The binder, a nanobody, covered a mostly helical surface of an acyl carrier protein from the Bacteroidota/Chlorobiota group, where a hydrophobic patch lay beside a run of acidic side chains. No experiments informed this work, and all structures and binding effects were computational predictions.

Target sequence: MKEKIIGIMAEVFEMPINEFPTEITQGNIENWDSLKHLNLIVELEDAFDKSFEPEEIGEMTSMDKIIEMIEK

Starting binder sequence: EVQLVESGGGLVQPGGSLTLSCAASGFLSNVEMTAWYRQAPGKKRELVAGILSGGVIGYMDSVKGRFTISRDNAKNSVYLQMNSLRAEDTAVYYCATRVKIISPGGPPVPIELWGQGTLVTVSS

Residues were numbered sequentially along each chain, without an antibody scheme. Binder Met33, Leu47, Leu52 and Val56 covered the patch formed by target Leu35, Leu38, Ile41, Val42, Pro54 and Ile57. From CDR3, Arg98 and Lys100 reached target Glu43, Asp46 and Asp49. Each variant was built on and compared with the parent sequence, meaning the best design up to that point.

The first variant combined L52T, G58N and P110K. Binder Leu52 had rested on target Leu38 and Ile41, Gly58 had grazed target Ser34, Leu35 and Leu38, and Pro110 had lain against target Asp46. The combination was computed to be unfavorable. No reliable pose emerged, so lost hydrophobic surface at position 52 and crowding at position 58 remained only possible explanations.

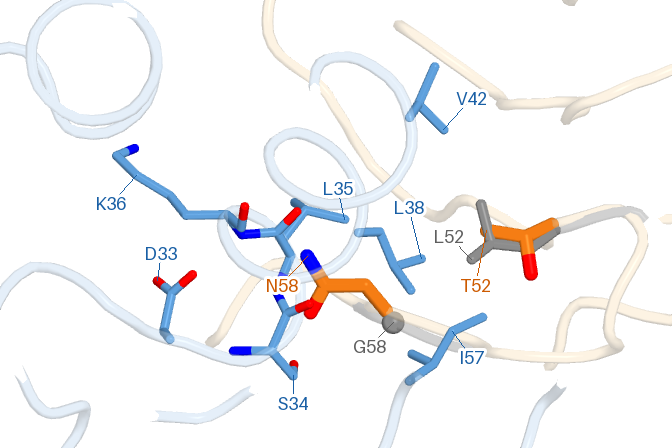
G58N and L52T, laid onto the parent's pose near target Ser34, Leu35 and Leu38, with old side chains in gray, new ones in orange and target residues in blue. Throughout, dashed lines are the polar contacts of just the one model drawn; some don't hold up in repeat predictions, and the text doesn't count them.

E32Y and R98M came next. Binder Glu32 had sat near the like charges of target Glu45 and Asp46, while Arg98 had lain across target Val42 and formed salt bridges with Glu43 and Asp46. By the model, this variant was less likely to bind. Its placement was uncertain, but losing the salt bridges may have outweighed any relief from repulsion.

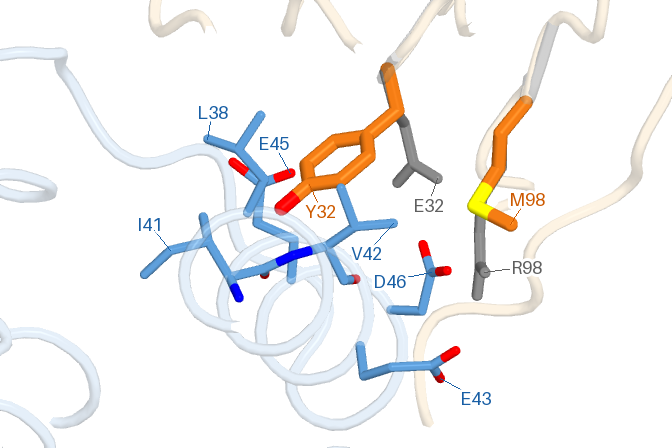
R98M and E32Y, laid onto the parent's pose near target Val42, Glu43, Glu45 and Asp46.

E32Q changed the same glutamate beside target Glu45 and Asp46, and P108H replaced a CDR3 proline that had no lasting contact. The pair was predicted to stabilize the complex and entered the parent sequence. Binder Gln32 formed hydrogen bonds with both acids, and His108 formed one with target Asp49. An amide of similar size plausibly turned repulsion into attraction, although the two edits were not tested separately.

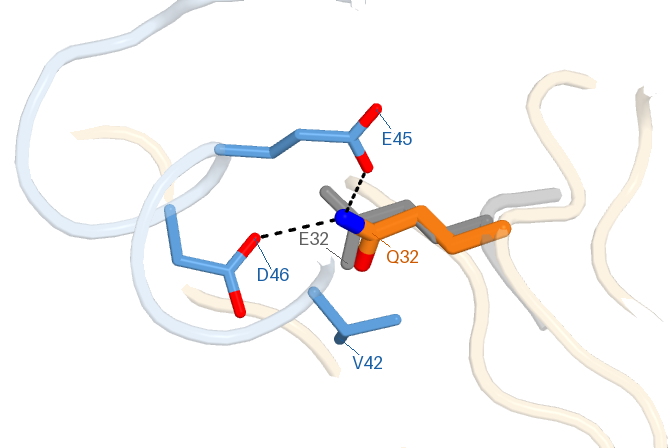
E32Q beside target Val42, Glu45 and Asp46.

R98W placed an indole where the binder's arginine had met target Val42, Glu43 and Asp46. The edit was computed to be strongly unfavorable. The variant could not be placed with confidence; tryptophan probably failed to replace the charge pairing, and its rigid bulk may have fitted poorly.

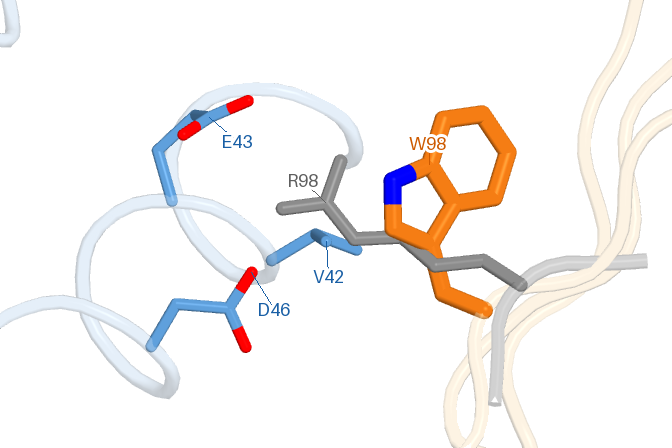
R98W beside target Val42, Glu43 and Asp46.

R98F exchanged the same salt-bridging arginine for a smaller aromatic residue. The model rated this variant much less likely to bind. Binder Phe98 held no persistent contact, even with target Val42, suggesting that a hydrophobic ring was a poor match for this acidic edge.

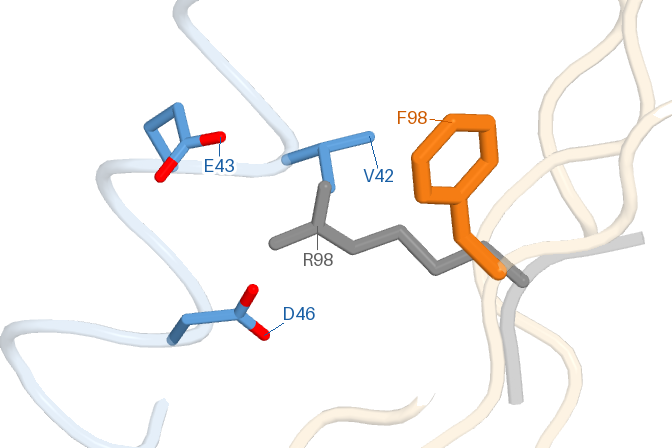
R98F with target Val42, Glu43 and Asp46.

With R98T, a short polar side chain took the place of the arginine that had reached target Glu43 and Asp46. It was predicted to destabilize the complex. Binder Thr98 only brushed target Val42, and presumably had neither the length nor the charge to engage the acids.

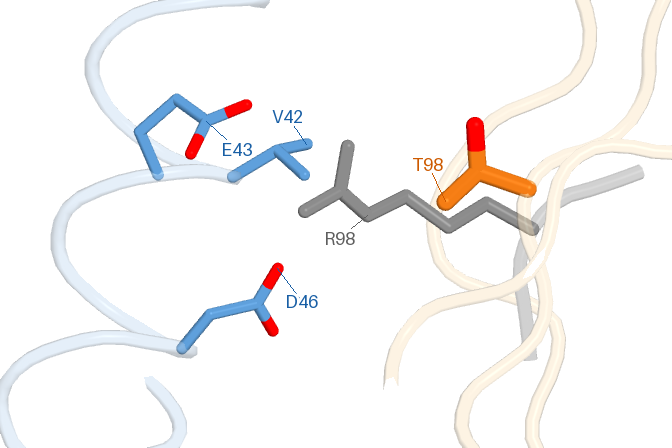
R98T near target Val42, Glu43 and Asp46.

Q32D and L52F altered the binder glutamine bonded to target Glu45 and Asp46 and the leucine seated on target Leu38 and Ile41. Together they were computed to be highly unfavorable, and no dependable pose was obtained. Aspartate probably restored the repulsion in CDR1, and phenylalanine may have been too large for the leucine's space.

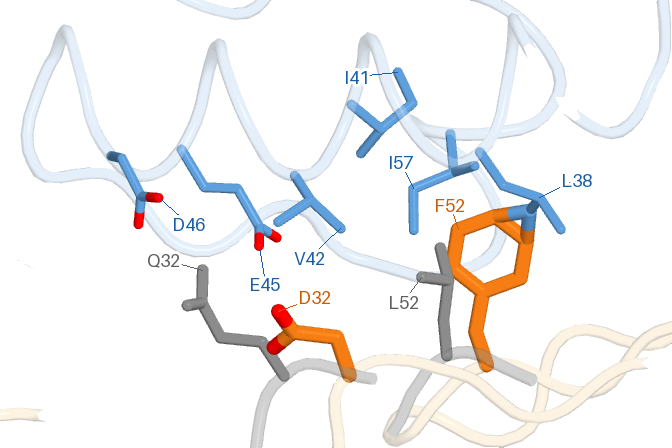
L52F and Q32D with target Leu38, Ile41, Glu45 and Asp46.

R98D and K100A replaced two basic CDR3 residues, the first paired with target Glu43 and Asp46 and the second with target Asp49. Binding became far less likely, by the model. The geometry was unresolved, but removing two positive charges and adding a negative one would be expected to oppose binding to an acidic surface.

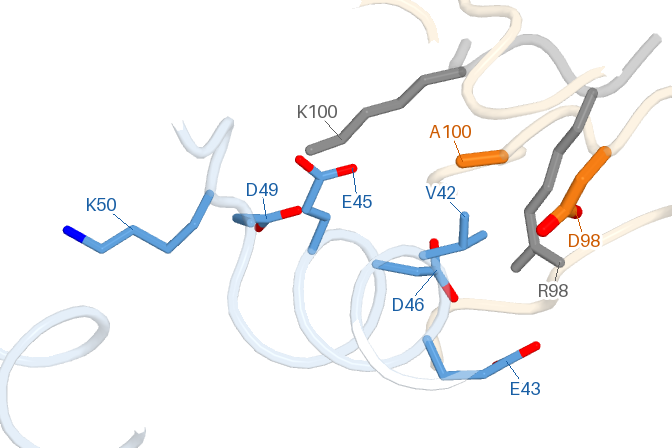
R98D and K100A with target Glu43, Asp46 and Asp49.

Another variant carried L52M, V56M and H108R. Binder Leu52 had touched target Leu38 and Ile41, Val56 had touched target Leu38, Pro54 and Ile57, and His108 had bonded to target Asp49. The set was predicted to destabilize the complex. Met52 additionally reached target Ile57 and Arg108 formed a salt bridge with target Asp49, whereas Met56 lost target Pro54. These contacts did not clearly explain the result, though ordering two flexible methionines may have carried a cost.

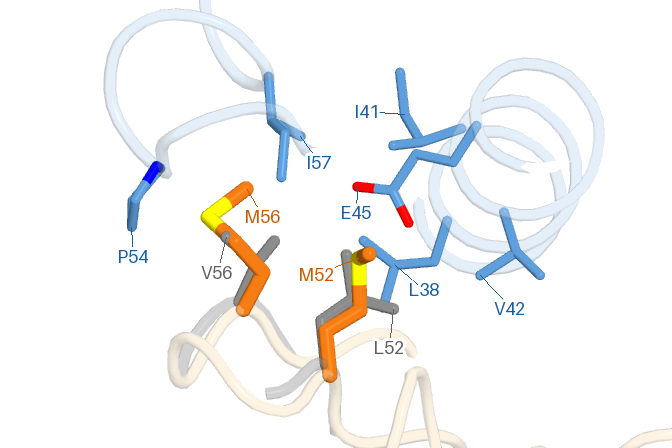
L52M and V56M among target Leu38, Ile41, Pro54 and Ile57.

G54V added a side chain to a CDR2 glycine that had only skimmed target Pro54. The edit was computed to be favorable and was carried into the parent sequence. Binder Val54 packed against the proline, probably burying more nonpolar surface. The gain came despite the loss of two links, from binder Gln32 to target Glu45 and from binder Lys100 to target Asp49; the lysine now paired with target Asp46.

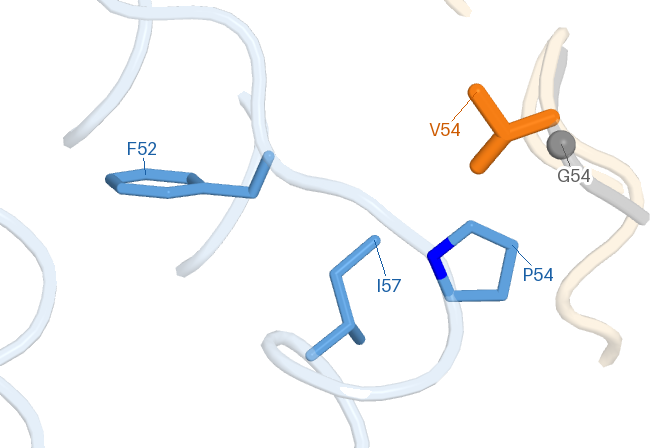
G54V near target Phe52, Pro54 and Ile57.

Q32H, M33V and I57M were then introduced together. Binder Gln32 had bonded to target Asp46, Met33 had covered target Leu38 and Val42, and the binder's Ile57 had grazed Leu38. A large destabilization of the complex was predicted. His32 lay against target Val42 and Glu45, hydrogen bonding to the latter, and Met57 remained peripheral. Val33 kept only Val42, and binder Lys100 lost its salt bridge to Asp46. Reduced coverage of Leu38 and the loss of two partners for Asp46 could both have contributed.

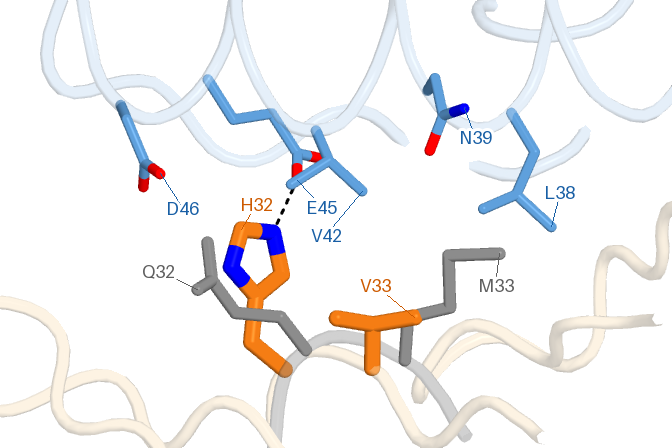
Q32H and M33V with target Leu38, Val42, Glu45 and Asp46.

Y59E was combined with R98F. Binder Tyr59 had made a backbone hydrogen bond to target Ser34, and Arg98 had still engaged target Val42, Glu43 and Asp46. This pairing was computed to be strongly unfavorable. Glu59 kept the backbone bond, but Phe98 again found no steady partner. New contacts from binder Leu52 to target Ile41, and from binder Lys100 to target Asp46 and the Glu45 backbone, apparently did not compensate. The earlier result for R98F alone suggested that it could account for the decline.

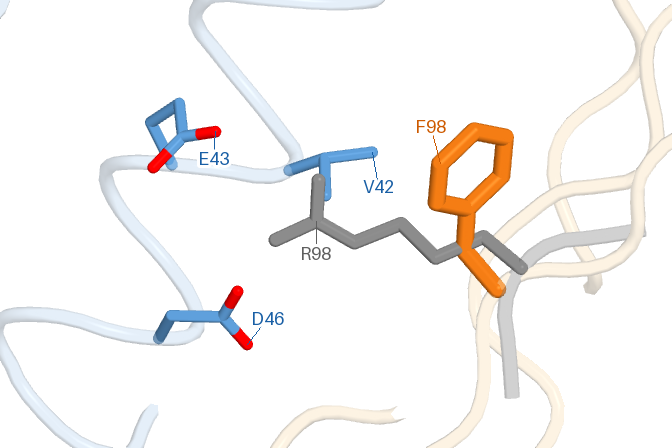
R98F alongside target Val42, Glu43 and Asp46.

Y59L and R98V put aliphatic residues at the same two positions, one bonded to target Ser34 and the other to Glu43 and Asp46. The resulting variant was less likely to bind, according to the model. Binder Leu59 preserved the backbone bond, which evidently did not require tyrosine. Val98 made no sustained contact, leaving the missing salt bridges as a likely cause.

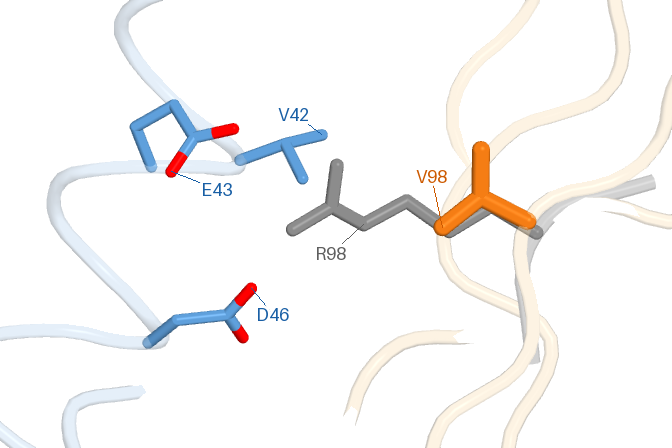
R98V with target Val42, Glu43 and Asp46.

R98G removed the binder side chain spanning target Val42, Glu43 and Asp46 altogether. It was predicted to destabilize the complex greatly. Gly98 had no stable contact, and because glycine added no bulk, the result suggested that the arginine's own interactions mattered, beyond any crowding by its replacements.

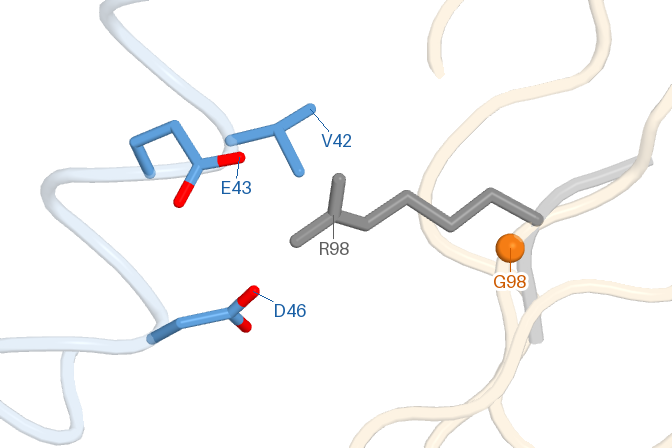
R98G beside target Val42, Glu43 and Asp46.

E112Q neutralized a CDR3 glutamate that had made no regular contact with the target. Its effect was computed to be about neutral, and the parent sequence was retained. Binder Gln112 was likewise unengaged, so this position was probably too far from the target's acids for its charge to matter.

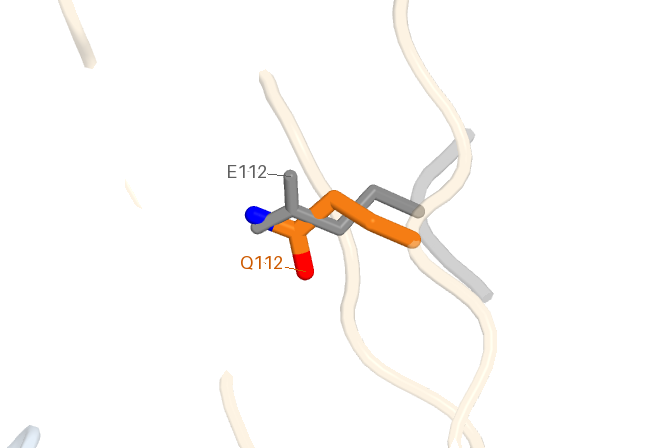
E112Q, with no target residue close enough to be drawn.

V56Y enlarged the CDR2 valine nestled among target Leu38, Pro54 and Ile57. By the model, binding became less likely. Binder Tyr56 kept Leu38 and Ile57 and reached target His37 and Gly58, but gave up Pro54. Methionine had lost the same contact, suggesting that compact valine fitted this spot better than longer side chains.

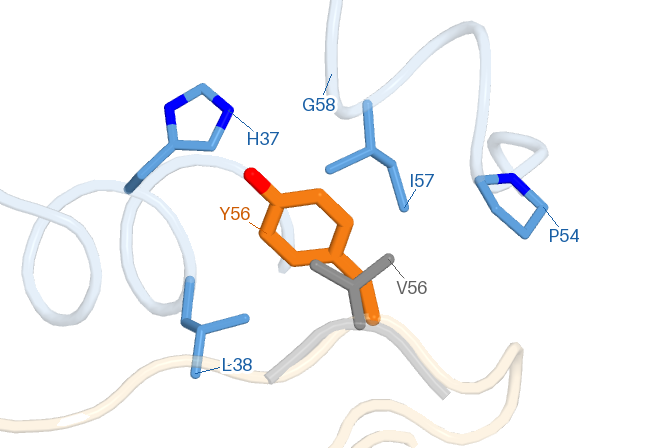
V56Y among target His37, Leu38, Pro54, Ile57 and Gly58.

G58A, G106L and H108P were applied together. Binder Gly58 had lightly touched target Ser34, Leu35 and Leu38, while neither Gly106 nor, by this stage, His108 held a steady contact. The three edits were predicted to stabilize the complex and passed into the parent sequence. Ala58 packed against all three target neighbors, Leu106 remained unengaged, and the restored Pro108 just reached target Asp49. Binder Gln32 also gained contact with target Val42. A methyl group filling a small gap was the simplest explanation, although G58A was never isolated.

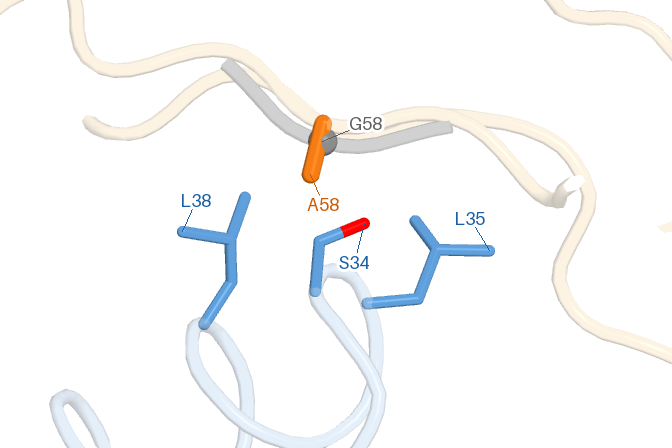
G58A beside target Ser34, Leu35 and Leu38.

L52F, V54M and I57V all fell in CDR2. Binder Leu52 had rested on target Leu38, Val54 had rested on target Pro54, and the binder's Ile57 had marginally contacted Leu38. The variant was computed to be highly unfavorable and gave no trustworthy pose. Larger residues at positions 52 and 54 may have overfilled the interface, but the individual effects could not be separated.

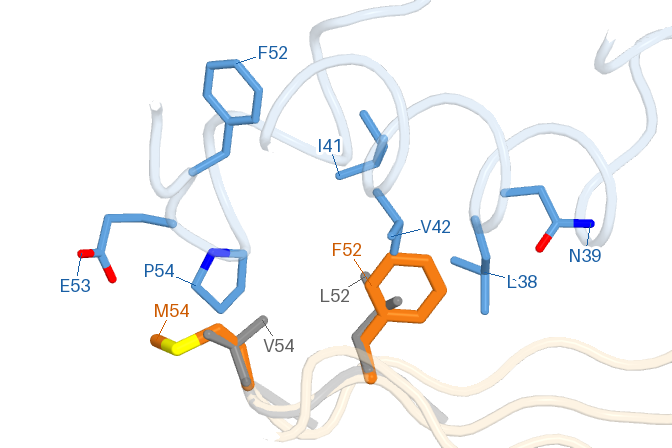
L52F and V54M, laid onto the parent's pose near target Leu38, Ile41 and Pro54.

The best design overall was the variant that introduced G58A, G106L and H108P. Because position 108 had returned to proline, it differed from the start by E32Q, G54V, G58A and G106L. By the model it was far more likely to bind than the starting design, and its interface was predicted with moderate confidence.

Final binder sequence: EVQLVESGGGLVQPGGSLTLSCAASGFLSNVQMTAWYRQAPGKKRELVAGILSVGVIAYMDSVKGRFTISRDNAKNSVYLQMNSLRAEDTAVYYCATRVKIISPGLPPVPIELWGQGTLVTVSS

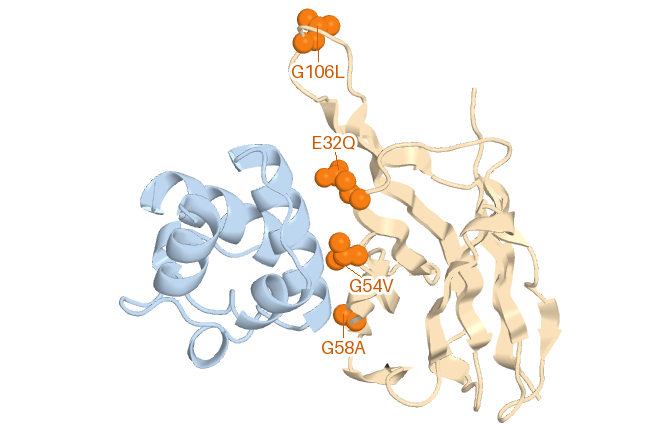
The whole final complex, with the target in pale blue, the binder in pale orange and side chains that differ from the start as orange spheres.

Opposite the target's acidic run, the predictions favored long basic side chains and neutral hydrogen bond donors. Binder Arg98, bridging target Glu43 and Asp46 over Val42, had the clearest support, since every variant that replaced it fared worse. Binder Gln32, Lys100 and Pro110 also converged on Asp46, and designs with an acid at position 32 or 98 were disfavored.

Over the hydrophobic patch, the predictions favored closely fitted nonpolar residues: binder Met33 and Leu52 on target Leu38, Val54 and Val56 around target Pro54, and a small Ala58 against target Ser34, Leu35 and Leu38. The unedited binder Leu47 and the backbone of position 59 completed this surface. Modest additions where glycine had only grazed the target accompanied predicted gains. The changes to avoid, on evidence partly from combined edits, were shortening Met33, placing polar residues at positions 52 and 58, and putting longer or aromatic side chains at the already packed positions 52 and 56.